Student: What is the target, and where is its binding site?

Tutor: It is a JAB domain-containing protein from a Planctomycetota bacterium, possibly just one domain. The site spans helices, adjoining loops and a little strand.

Student: The target sequence is: MTSASAVAEHYRTLQKYDREHLVRLDLDNANRLIGEETVAIGTANMALMSPREIFMGALLNGAVRIIILHNHPGGNPEPSREDVEVWKRLKDAGEILHVPLLDFMIIGDHGRYACVDENTLEVRE

The starting minibinder is: RRRRRRRRRIDLSDPVEREAAERFAAFFLYLDPDFDVDKFLAALKKAEGGTDISEVLREFLPDPSASPDELEEYFFRFLEVFRRRQ

Predicted starting complex, target first:
């Protein structure tokens, strides 16, 4: 099984891009990586991100589970409100389709990363 | 003229395949509240003998960037993945 730290290390160079990227990783039943696709580049294109296209592409590759990778060119991996909203929508869609989203990971600089999960939805004041 | 191709079919009397079709429809309802799940499932039932599943998918799930063969492939890949997870 691929751990979050192993994924973050393998995709460390994603943080070097000058624009935001959204990358889908396709996993088989043994959590082996069987596909990889950049599904959005740039902030405007992330707002146009289509869960339909993400999950249909995963199905074409035979994925049973997916991971989403994202980068922040500024280097801070902390999720924005918009990142959390994208995560929630993809997680809910994946549960309905039985192709779960295992992780939504944000790659920052200096080997830093964050995993969006249910705890990141808690409001801090 | 009839097109020669391999026929893939769905059997909605099979409870596993029925649940898969219902989840596929629920996914599109989640994405679009105007998606008519009942009409979609009824159209699939009418086409389950393999006659025009790609036509049903094109009508209900239009994608101008996808060919009819690709739409049909999405559906049957989903059935395969879903069955393996049962």

Tutor: All structures and binding effects here come from computation, not measurement. Each design is compared with its parent, the best so far.

Student: Binder Tyr74 touches target Met56 and Leu60. With phenylalanine in its place, how would the design fare?

Tutor: Likely better, so it becomes the parent. Phe74 contacts target Met56 and Leu59; shedding the hydroxyl probably suits this greasy patch.

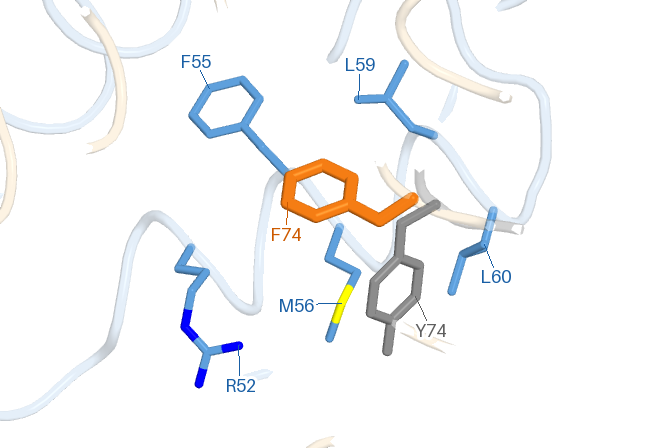
Phenylalanine in place of binder Tyr74 near target Met56, Leu59 and Leu60, with old side chain gray, new orange and target blue. The close-ups each come from a single predicted structure, whose polar contacts are dashed; only those that persist from model to model count as bonds in the text.

Student: Is leucine in place of binder Phe27, which meets target Arg52, Phe55, Ala93 and Leu97, likely to strengthen binding?

Tutor: No, it probably weakens it. Leu27 keeps only target Ala93 and Leu97, apparently lacking the ring's reach.

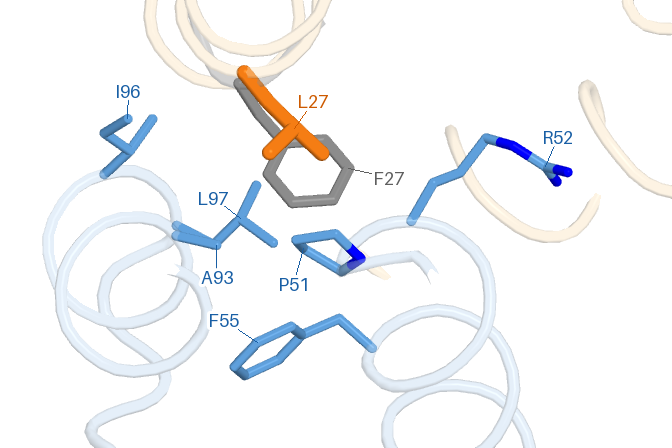
Leucine in place of binder Phe27, near target Arg52, Phe55, Ala93 and Leu97.

Student: Binder Leu31 touches target Pro51 and Arg52; Phe74 touches Met56 and Leu59. Describe binding with phenylalanine in place of Leu31 and methionine in place of Phe74.

Tutor: It is predicted to be far weaker. Phe31 trades target Arg52 for Ala93, while Met74 keeps the same partners. Either added bulk at 31 or the missing ring at 74 could be responsible.

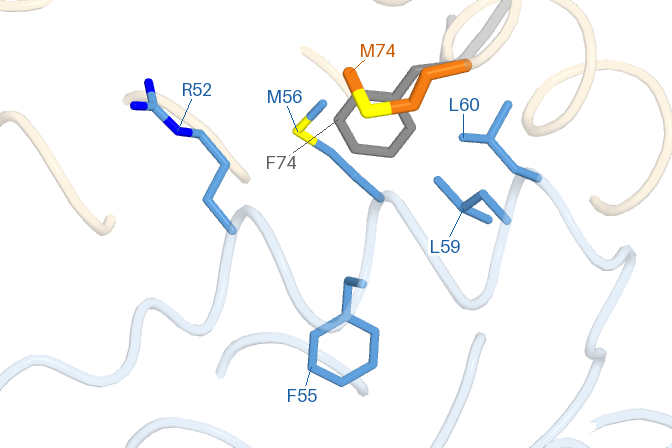
Methionine in place of binder Phe74, near target Met56 and Leu59.

Student: Binder Tyr30 hydrogen-bonds to target Asp92, Leu31 meets Pro51 and Arg52, and Phe82 meets His98. Do glycine, serine and glutamate in their respective places raise, lower or preserve binding?

Tutor: They lower predicted binding sharply, leaving no reliable model of the complex. Removing so much hydrophobic surface may explain it.

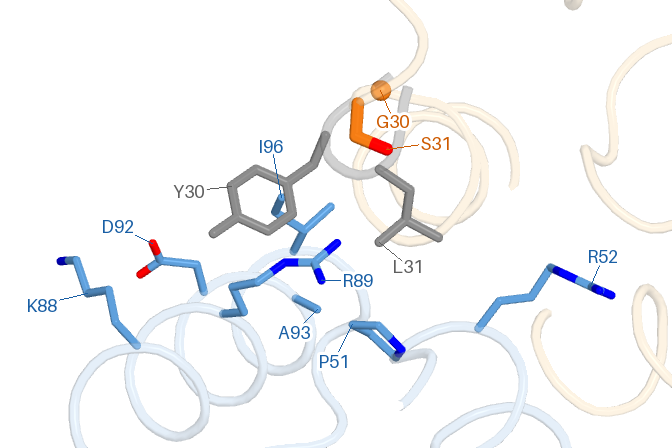
Glycine and serine in place of binder Tyr30 and Leu31, overlaid on the parent's pose near target Pro51, Arg52 and Asp92.

Student: Binder Tyr30 also lies against target Ala93 and Ile96. How would lysine in its place fare, with leucine in place of Phe74, beside target Met56 and Leu59?

Tutor: Likely far worse. Leu74 keeps those partners and adds target Leu60, but Lys30 makes no lasting contact. Losing tyrosine's packing and hydrogen bond is a plausible cause, though not isolated.

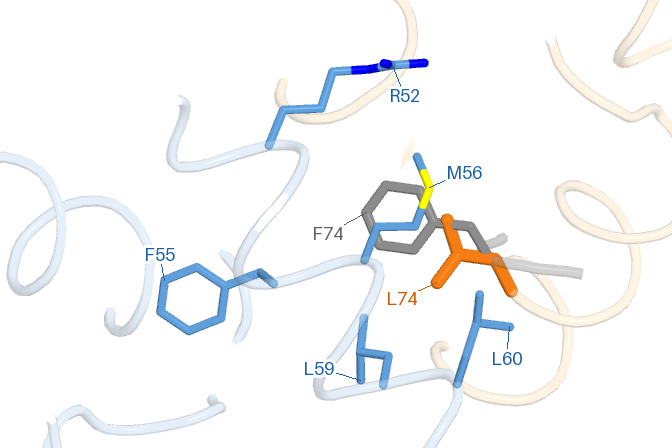
Leucine in place of binder Phe74, near target Met56, Leu59 and Leu60.

Student: Binder Phe27 and Phe28 both touch target Arg52, and Tyr30 bonds to Asp92. Is isoleucine in place of each phenylalanine, with histidine in place of Tyr30, likely to help?

Tutor: No, it probably weakens binding greatly, and the placement becomes uncertain. Beta-branched isoleucines may suit this helix poorly, and histidine is shorter than tyrosine.

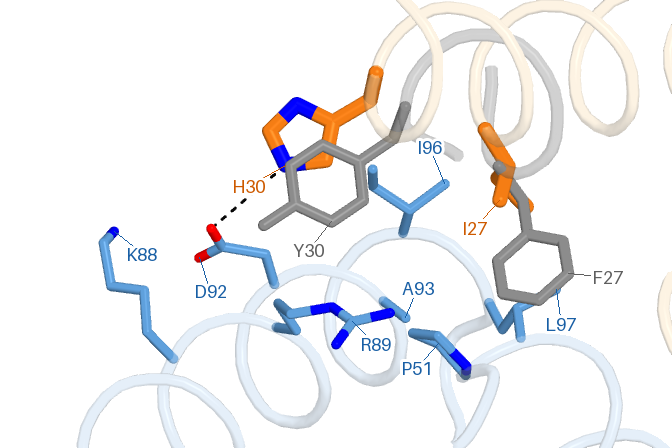
Isoleucine and histidine in place of binder Phe27 and Tyr30, near target Asp92, Ala93, Ile96 and Leu97.

Student: Binder Phe27 spans target Arg52, Phe55, Ala93 and Leu97; Val81 touches Leu59 and Val64. Describe binding with leucine in place of Phe27 and histidine in place of Val81.

Tutor: It is predicted to be tighter, and both substitutions carry forward. Leu27 again keeps target Ala93 and Leu97. His81 retains valine's partners, adds target Val99 and hydrogen-bonds to the backbone of Leu97 and His98. Since Leu27 alone fares worse, histidine earns the credit, probably by combining packing with polar bonding.

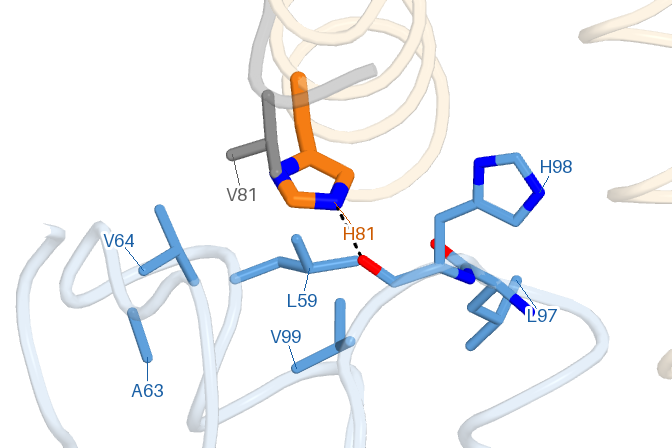
Histidine in place of binder Val81, near target Leu59, Val64, Leu97, His98 and Val99.

Student: Binder Leu27 meets target Ala93 and Leu97, Leu71 grazes Arg52, and Arg77 bonds to the backbone of Leu59 and Leu60. What do isoleucine, threonine and tyrosine in their respective places do?

Tutor: They lower predicted binding sharply, with no dependable pose. Tyrosine may fail to reproduce arginine's backbone bonds, but the other substitutions could matter too.

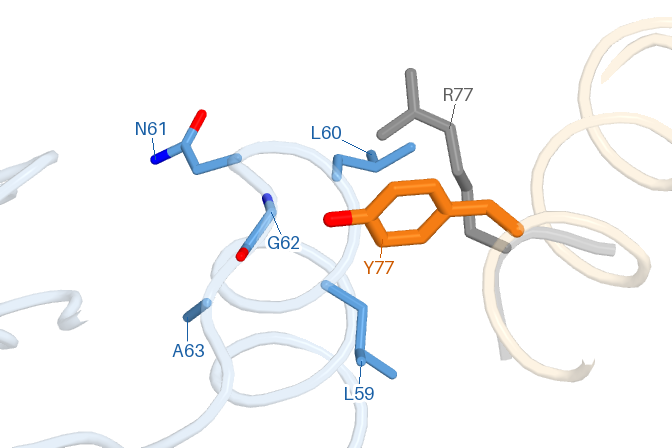
Tyrosine in place of binder Arg77, near target Leu59 and Leu60.

Student: Binder Leu12 has no stable target contact. How would isoleucine in its place fare?

Tutor: Likely on par, so the parent stays. Ile12 is another hydrophobic side chain away from the interface.

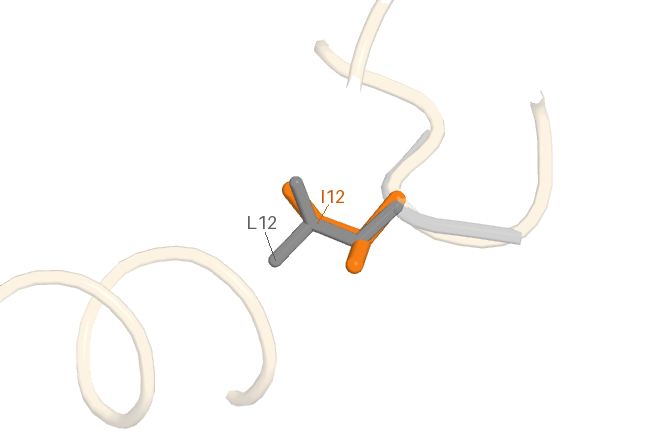
Isoleucine in place of binder Leu12, with no target residue close enough to show.

Student: Binder Tyr30 contacts target Arg89, Asp92 and Ile96; Phe74 and Phe78 flank Leu59. Are methionine, leucine and isoleucine in their respective places likely to strengthen binding?

Tutor: No, they probably weaken it greatly, and no trustworthy pose emerges. Hydrophobicity alone may not replace the rings' shapes or tyrosine's hydroxyl.

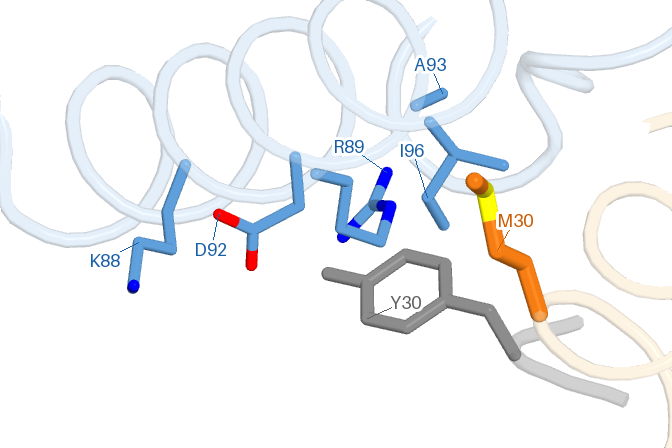
Methionine in place of binder Tyr30, overlaid on the parent's pose near target Arg89, Asp92 and Ile96.

Student: Binder Ala66 brushes target Arg52 and Met56; Asp69 makes no steady contact. Describe binding with leucine in place of Ala66 and glutamate in place of Asp69.

Tutor: It is predicted to be weaker. Leu66 reaches target Met56 and Glu69 stays unengaged; these contacts don't explain the decline.

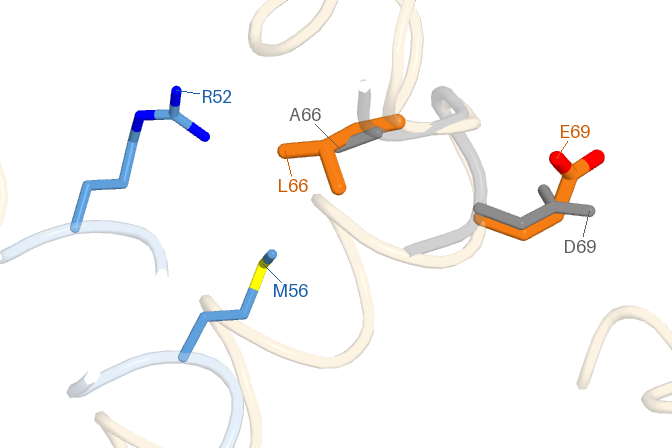
Leucine and glutamate in place of binder Ala66 and Asp69, near target Arg52 and Met56.

Student: Binder Leu31 touches target Pro51 and Arg52, Thr51 has no steady partner, and Arg85 sits near target Arg65. What does glutamate in place of both Leu31 and Thr51, with asparagine in place of Arg85, do?

Tutor: It raises predicted binding, and all are kept. Glu31 forms a salt bridge with target Arg52 and hydrogen-bonds to its backbone and to Ser50. Binder Glu51 stays unengaged, while Asn85 skims target Asn29 and Val64. Charge pairing and reduced repulsion may both help, though neither is isolated.

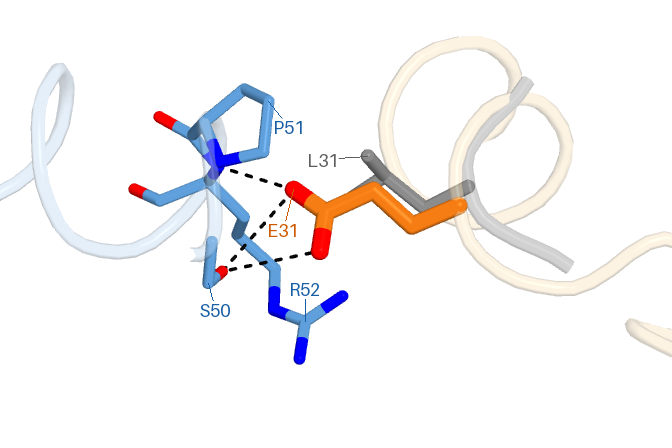
Glutamate in place of binder Leu31, near target Ser50, Pro51 and Arg52.

Student: Binder Leu27 now meets target Arg52, Ala93 and Leu97; Phe74 meets Arg52, Phe55, Met56 and Leu59; Arg77 bonds to Leu59's backbone. How would phenylalanine, methionine and alanine in their respective places fare?

Tutor: Likely far worse. Phe27 adds target Pro51 and Phe55, but Met74 loses Arg52 and Phe55, and Ala77 loses the backbone bond. Those losses may outweigh the gain.

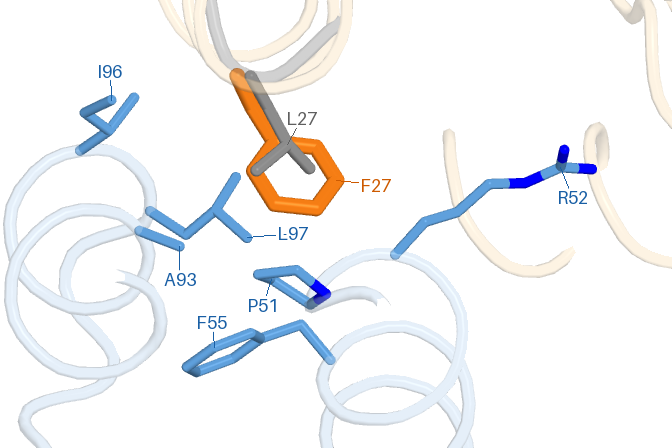
Phenylalanine in place of binder Leu27, near target Pro51, Arg52, Phe55, Ala93 and Leu97.

Student: Neither binder Ala66 nor Arg83 steadily touches the target. Is leucine in place of Ala66, with alanine in place of Arg83, likely to help?

Tutor: No, it probably weakens binding. Ala83 stays unengaged. Leu66 reaches target Met56, but binder Glu70 loses that contact, and Pro62 and Phe74 leave target Arg52. Both Leu66 designs decline, hinting at crowding.

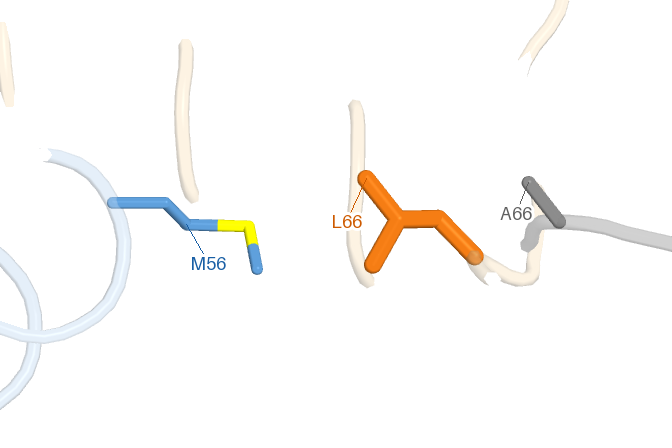
Leucine in place of binder Ala66, near target Met56.

Student: Binder Pro64, in a loop, has no lasting target contact. Describe binding with valine in its place.

Tutor: It is predicted to be far weaker. Val64 of the binder reaches target Met56, but Glu70 leaves it, and binder Pro62 leaves target Arg52. Proline's rigidity probably holds the loop in shape.

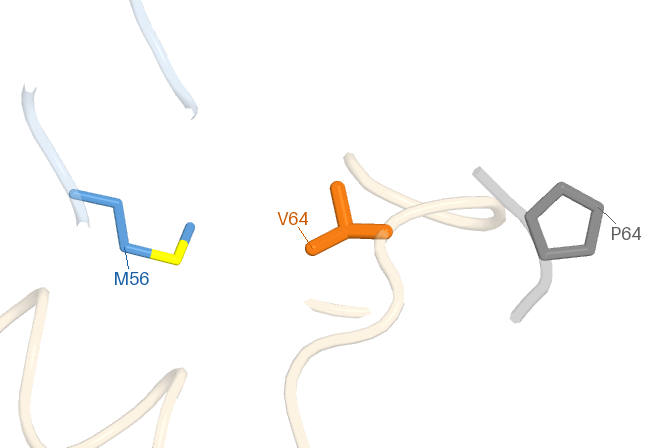
Valine in place of binder Pro64 near target Met56, with the parent overlaid on the new pose.

Student: Binder Glu73 rests against target Leu60. Does tyrosine in its place raise, lower or preserve binding?

Tutor: It lowers predicted binding. Tyr73 touches the same leucine, so the contacts offer no explanation.

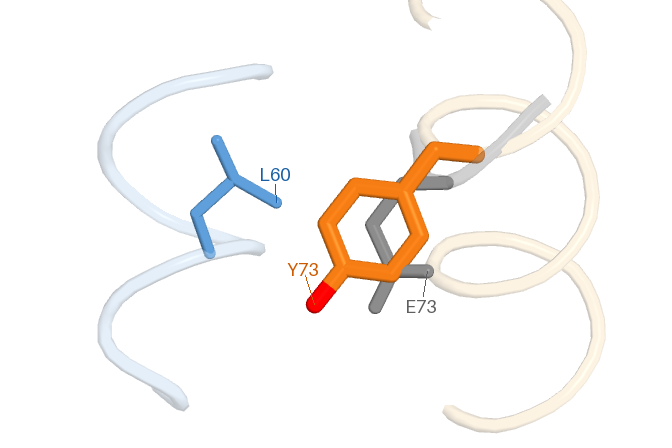
Tyrosine in place of binder Glu73, near target Leu60.

Student: Which design is best overall?

Tutor: The one carrying Leu27, Glu31, Glu51, Phe74, His81 and Asn85. It is predicted to bind far better than the start, with a confidently modelled interface: RRRRRRRRRIDLSDPVEREAAERFAALFLYEDPDFDVDKFLAALKKAEGGEDISEVLREFLPDPSASPDELEEFFFRFLEHFRRNQ

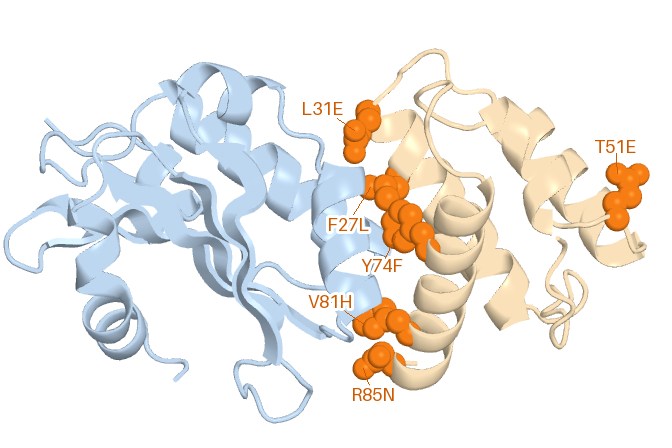
The final complex, with target pale blue, binder pale orange and substituted side chains as orange spheres.

Student: What does this target want from a binder?

Tutor: The predictions favor a hydrophobic center with polar partners around it. Binder Phe74 and Phe78 cover target Leu59 and its neighbors, while position 27 packs against target Ala93 and Leu97; leucine serves there, though it trails phenylalanine when changed alone.

At the edges, they favor binder Tyr30 bonding to target Asp92, Glu31 pairing with target Arg52, and Arg77 and His81 bonding to the target's backbone. Neutral Asn85 avoids a like charge near target Arg65. Apart from His81, these edge preferences rest on combined substitutions.

They disfavor replacing binder Pro64 with valine, enlarging Ala66, putting tyrosine at 73, and combinations that remove Tyr30 or Phe74. An added hydrophobic contact is of little use if it disturbs the surrounding ones.